User: Which surface of this glutaredoxin family protein from Candidatus Marinimicrobia does the nanobody cover?

Target: MIKHYPLLRFYTKENCQLCNVALEIVKRVAKKLKFTLETVDITQSDDLMMKYGIEIPVIEIDGNLEFKNEVNEKDLLRSIKKYSTEYVT

Starting nanobody: QVQLVESGGGLVQAGGSLRLSCAASGFTSGIVEMRWYRQAPGKEREWVAAINAEGGDTYYADSVKGRFTISRDNAKNTVYLQMNSLKPEDTAVYYCNVADDKDGDFYTPYWGQGTQVTVSA

Reply: It covers the target's N-terminal stretch from Lys3 to Leu7, the loop and strand from Lys34 to Glu38, and nearby Ala30, Lys51 and Asp62. Numbering is sequential along each chain, rather than by an antibody scheme. All structures and binding changes here are computed, with no laboratory measurement. Each candidate is compared with the template, the best design so far.

User: What does the nanobody replacement p.Tyr107Phe do?

Reply: Tyr107, in CDR3, rests against the target's Tyr5, Lys34, Phe35 and Thr36, and forms backbone hydrogen bonds with Phe35 and Leu37. Predicted binding is unchanged, so the template stays. Phenylalanine keeps these contacts, suggesting the hydroxyl is dispensable.

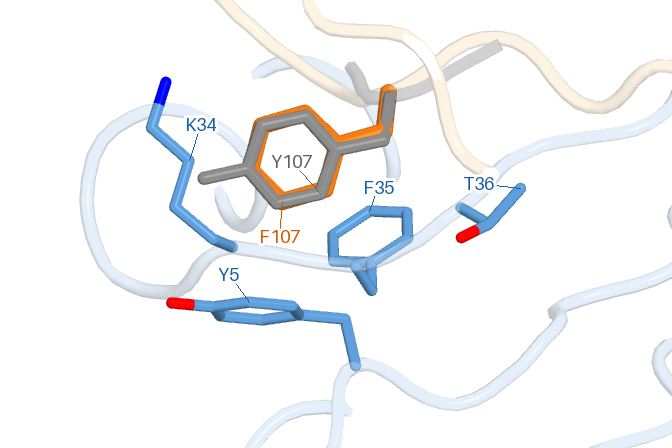
p.Tyr107Phe by the target's Tyr5 and Lys34 to Thr36, with the old side chain gray, the new orange and the target blue. In every panel, a dashed line is a polar contact in that particular model; a bond that most other predictions lack is treated as absent in the text.

User: And p.Phe106Tyr?

Reply: Phe106 lies against the target's Ala30, Phe35 and Leu37. The replacement is expected to enhance affinity and enters the template. Tyrosine keeps Ala30 and Leu37 but loses Phe35. Its hydroxyl may suit a partly exposed site, though the contacts do not explain the gain.

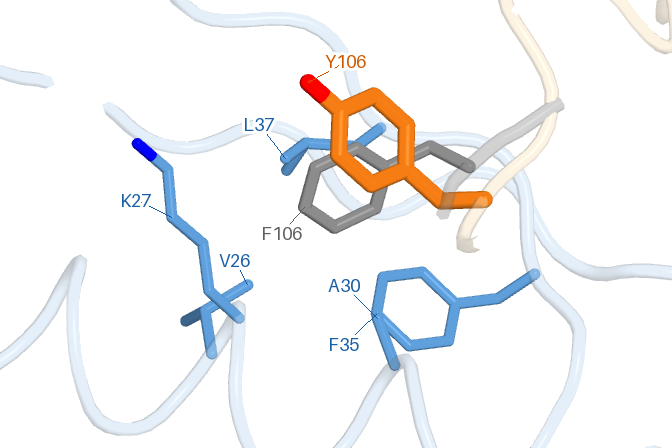
p.Phe106Tyr near the target's Ala30, Phe35 and Leu37.

User: What about p.Tyr59Met+p.Ala99Thr?

Reply: Tyr59, in CDR2, touches the target's Lys3 and His4, while Ala99, in CDR3, grazes Thr36. Predicted affinity falls sharply, and the pair is dropped. No reliable binding arrangement emerges. Losing the ring or crowding position 99 could be responsible.

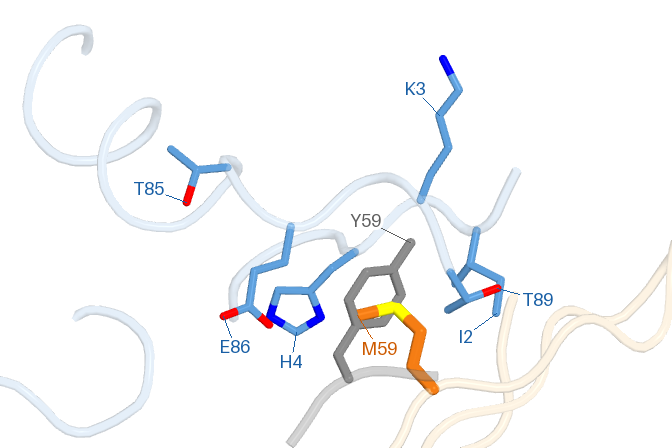
p.Tyr59Met near the target's Ile2, Lys3 and His4.

User: How does p.Ala99Glu fare?

Reply: It alters the same alanine beside the target's Thr36, and scores far below the template. Again the complex cannot be placed with confidence. A long, charged side chain may not fit here; a need for something small would also suit the threonine result.

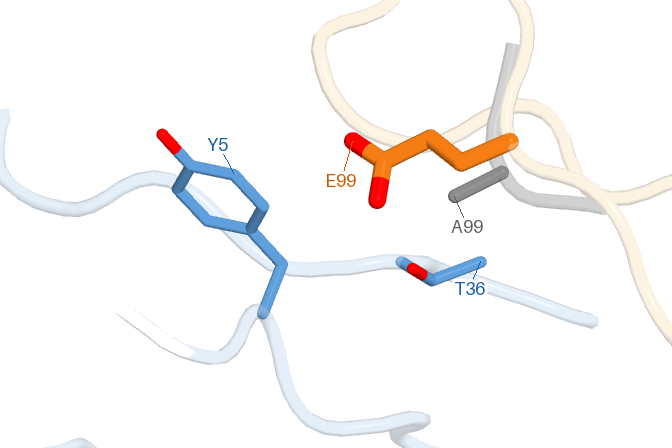
p.Ala99Glu laid onto the template's pose, near the target's Tyr5 and Thr36.

User: And p.Asp57Ser+p.Tyr107Phe?

Reply: Asp57, in CDR2, touches the target's Ile2, and Tyr107 occupies its site by Tyr5. Predicted binding is improved, and both replacements are kept. Ser57 only brushes Ile2, while Phe107 preserves the tyrosine's contacts. The nanobody's Asp105 gains contact with Ala30, and its Gly104 loses a backbone hydrogen bond to Lys34. Phe107 alone was neutral earlier, but in a different template, so the cause is unclear.

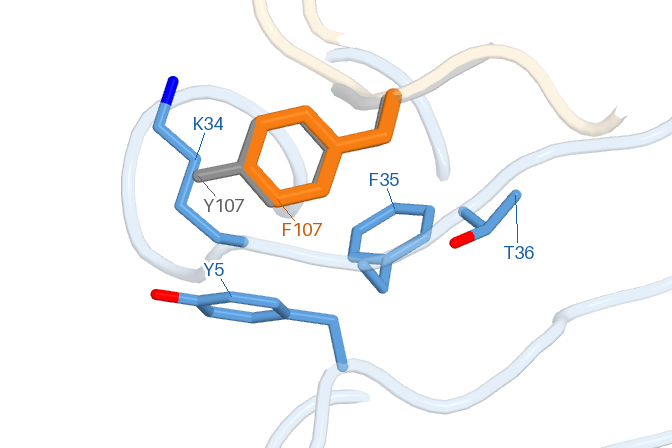
p.Tyr107Phe among the target's Tyr5, Lys34, Phe35 and Thr36.

User: What happens with p.Asp100Val?

Reply: Asp100, in CDR3, has no consistent contact with the target. The change is computed to be favorable and joins the template. Valine makes no steady contact either, and the nanobody's Ala50 loses touch with His4. The benefit may be indirect, perhaps through the loop's shape.

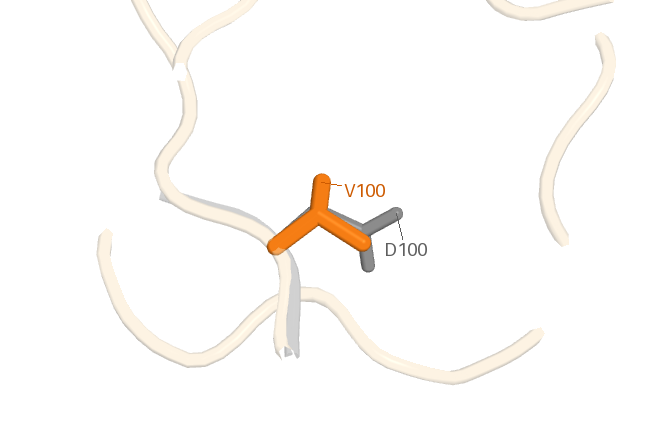
p.Asp100Val, with no target residue close enough to draw.

User: And p.Thr108Tyr+p.Pro109Asn?

Reply: In CDR3, Thr108 skims the target's Thr36, while Pro109 sits against Leu7, Thr36, Leu37 and Glu38. Predicted binding is reduced, so the template stands. Tyr108 still only skims Thr36, and Asn109 retains Thr36 alone. Lost proline packing is a plausible cause, though the replacements are not separated.

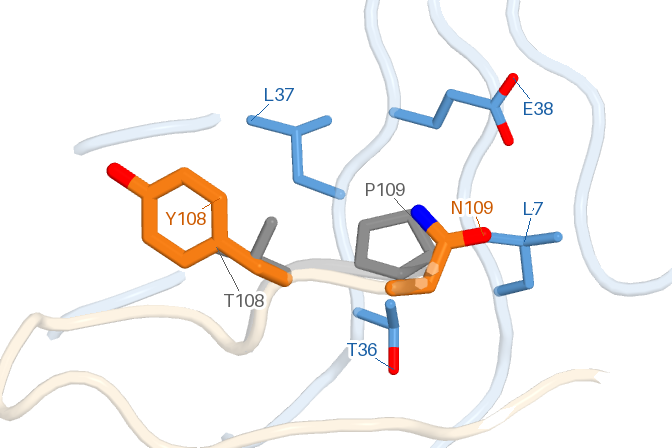
p.Thr108Tyr+p.Pro109Asn by the target's Leu7 and Thr36 to Glu38.

User: What about reverting with p.Ser57Asp?

Reply: In the current template, Ser57 touches the target's Thr89. Predicted affinity holds level, and serine stays. Aspartate contacts Ile2 instead. Serine alone therefore seems not to explain the earlier gain.

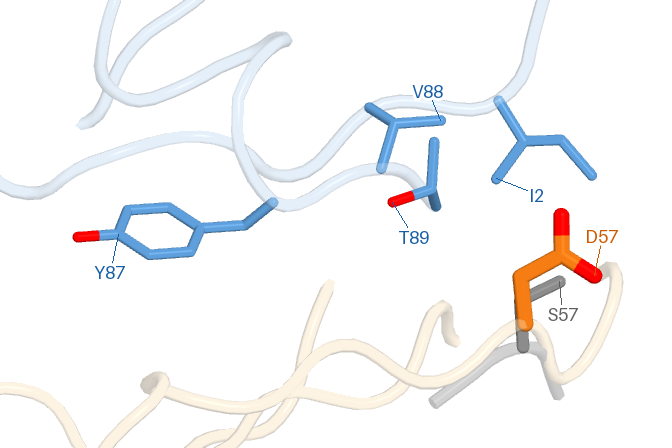
p.Ser57Asp near the target's Ile2 and Thr89.

User: And p.Phe107Gln+p.Pro109Lys?

Reply: Together, Phe107 and Pro109 cover the target's Tyr5, Leu7 and Lys34 through Glu38. This candidate is expected to reduce affinity greatly and is discarded. It yields no trustworthy pose. Flexible polar side chains probably substitute poorly for these packed rings, though their separate effects are unknown.

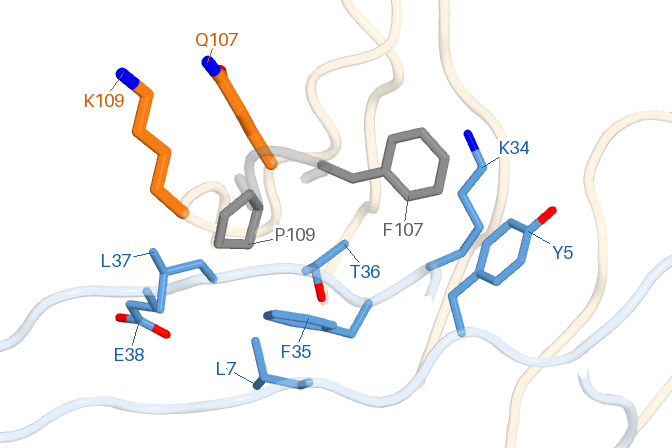
p.Phe107Gln+p.Pro109Lys by the target's Tyr5, Leu7 and Lys34 to Glu38.

User: How about p.Glu33Thr+p.Phe107Leu?

Reply: Glu33, in CDR1, touches the target's His4 and Tyr5, hydrogen bonding to His4 and the Tyr5 backbone; Phe107 lies between Tyr5 and Lys34 to Thr36. The pair scores far below the template. Thr33 keeps only packing against Tyr5, while Leu107 retains phenylalanine's partners. The lost hydrogen bonds or the lost ring could matter, and a new salt bridge from the nanobody's Asp101 to Lys34 evidently does not compensate.

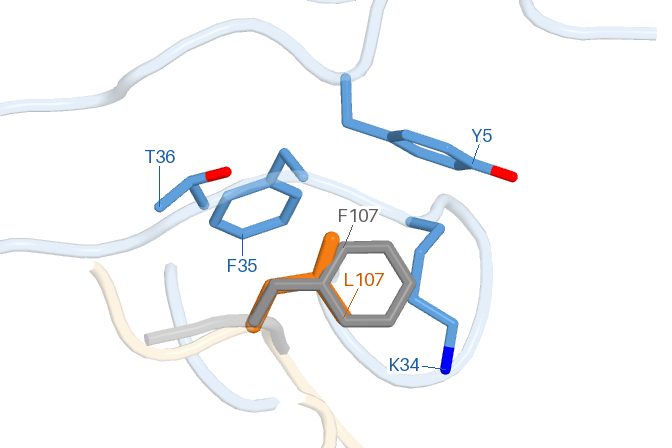
p.Phe107Leu beside the target's Tyr5 and Lys34 to Thr36.

User: And p.Gly30Leu?

Reply: The nanobody's Gly30, in CDR1, makes no lasting target contact. Predicted binding is essentially unchanged, so glycine remains. Leucine also fails to engage the target, which probably explains this.

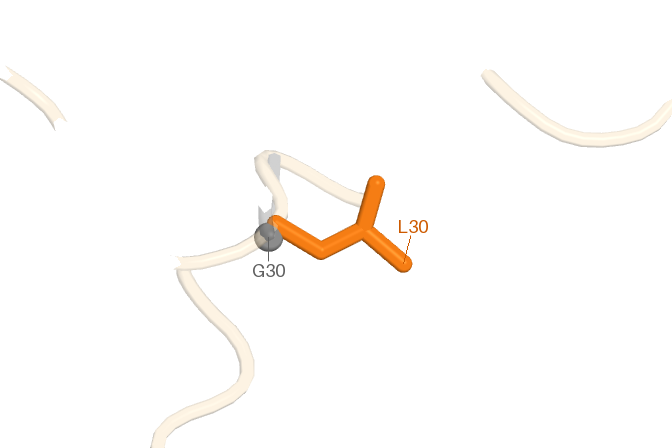
p.Gly30Leu, with no target residue within drawing range.

User: What does p.Thr108Ile do?

Reply: Thr108 has only a glancing contact with the target's Thr36. The candidate scores about level with the template and is not adopted. Isoleucine's contact is just as marginal, suggesting this side chain contributes little.

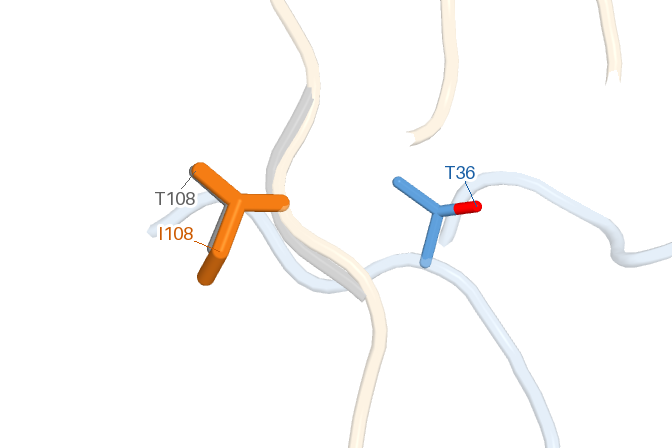
p.Thr108Ile next to the target's Thr36.

User: And p.Tyr59Trp+p.Phe107Ala?

Reply: Tyr59 now touches the target's His4 and Tyr87, and Phe107 holds its usual site. The pair is computed to be strongly unfavorable and is set aside. Trp59 adds Ile2, Lys3 and Val88, but Ala107 loses packing on Lys34 and Phe35 despite keeping the backbone hydrogen bonds. Removing that ring is the likelier cause.

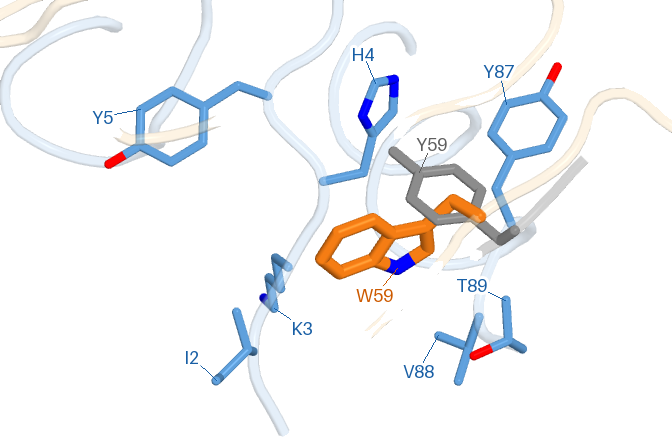
p.Tyr59Trp near the target's Ile2 to His4, Tyr87 and Val88.

User: What about p.Val32Met?

Reply: Val32, in CDR1, leans on the target's Tyr5. Predicted affinity barely moves, and valine stays. Methionine touches the same residue, so either nonpolar side chain seems adequate.

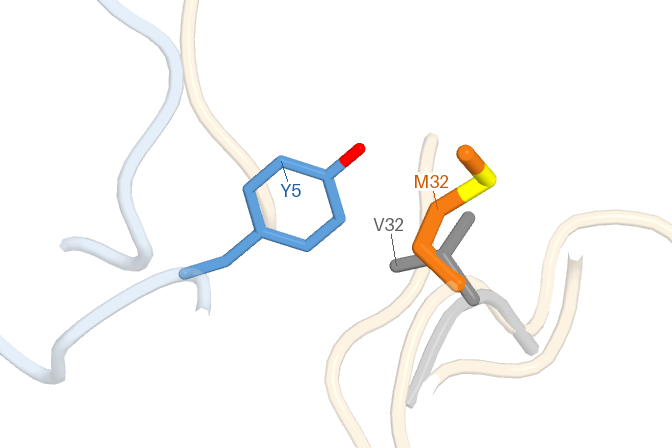
p.Val32Met against the target's Tyr5.

User: And p.Tyr59Trp+p.Gly104Leu?

Reply: Tyr59 contacts the target's His4 and Tyr87, while Gly104, in CDR3, grazes Lys34. Predicted affinity rises, and this becomes the template. Trp59 spreads over Ile2, Lys3 and His4, leaving Tyr87, while Leu104 still only grazes Lys34. The larger ring may help, but leucine could also be shaping the loop, so neither gets sole credit.

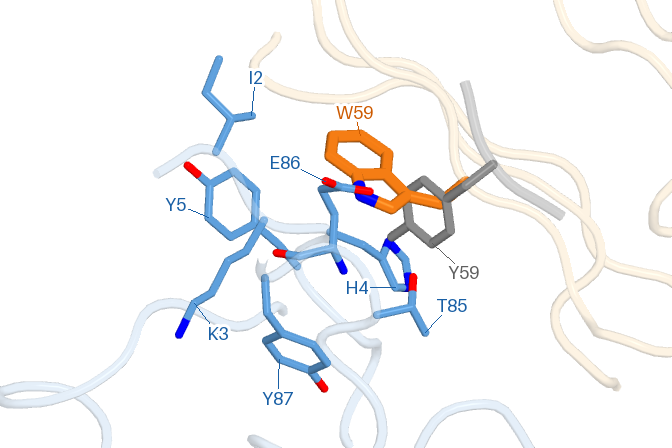
p.Tyr59Trp beside the target's Ile2, Lys3 and His4.

User: How does p.Phe107Ile fare?

Reply: Phe107 packs against the target's Tyr5 and Lys34 to Thr36. Predicted binding is greatly reduced, so phenylalanine stays. Isoleucine keeps the backbone hydrogen bonds but loses Thr36. The nanobody's Asp101 gains a salt bridge to Lys34, but its Asp105 loses one to Lys31, and Pro109 leaves Glu38. This lone replacement suggests that a flat aromatic ring matters beyond simple hydrophobicity, consistent with every variant here.

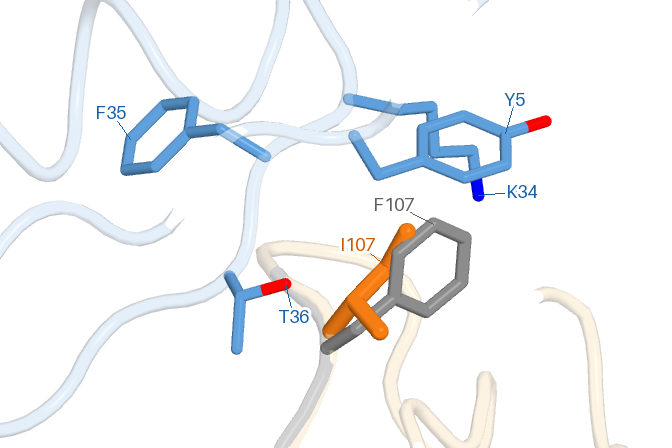
p.Phe107Ile among the target's Tyr5, Lys34, Phe35 and Thr36.

User: Which design is best overall?

Reply: The one carrying p.Asp57Ser+p.Tyr59Trp+p.Asp100Val+p.Gly104Leu+p.Phe106Tyr+p.Tyr107Phe. It scores far above the start, with a confidently predicted interface.

Its sequence: QVQLVESGGGLVQAGGSLRLSCAASGFTSGIVEMRWYRQAPGKEREWVAAINAEGGSTWYADSVKGRFTISRDNAKNTVYLQMNSLKPEDTAVYYCNVAVDKDLDYFTPYWGQGTQVTVSA

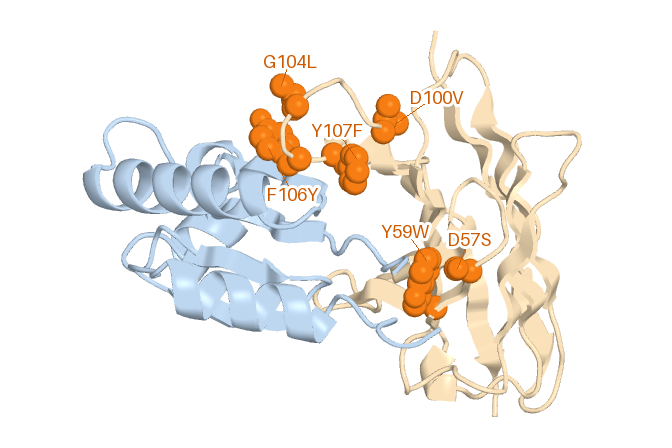
The final complex, with the target pale blue, the nanobody pale orange and the changed side chains as orange spheres.

User: What does this target want from a binder?

Reply: The predictions favor CDR3 pairing with the backbone of the target's Phe35 and Leu37, with phenylalanine or tyrosine at nanobody position 107 against Tyr5. They favor tyrosine at 106 over Ala30 and Leu37, valine over aspartate at 100, and probably proline at 109 and tryptophan at 59, the latter supported only alongside Leu104.

The modelled interface also keeps hydrogen bonds from the nanobody's Glu33 to His4 and Tyr5, Arg35 to Tyr5 and Thr36, Tyr37 to Asp62, and Trp111 to Glu38. Its Glu44 and Asp105 form salt bridges with the target's Lys51 and Lys31. None of these is tested alone.

Nanobody positions 30, 32, 57 and 108 tolerate the single replacements tried. The predictions argue against enlarging Ala99, especially to glutamate, and against giving up the aromatic ring at 107.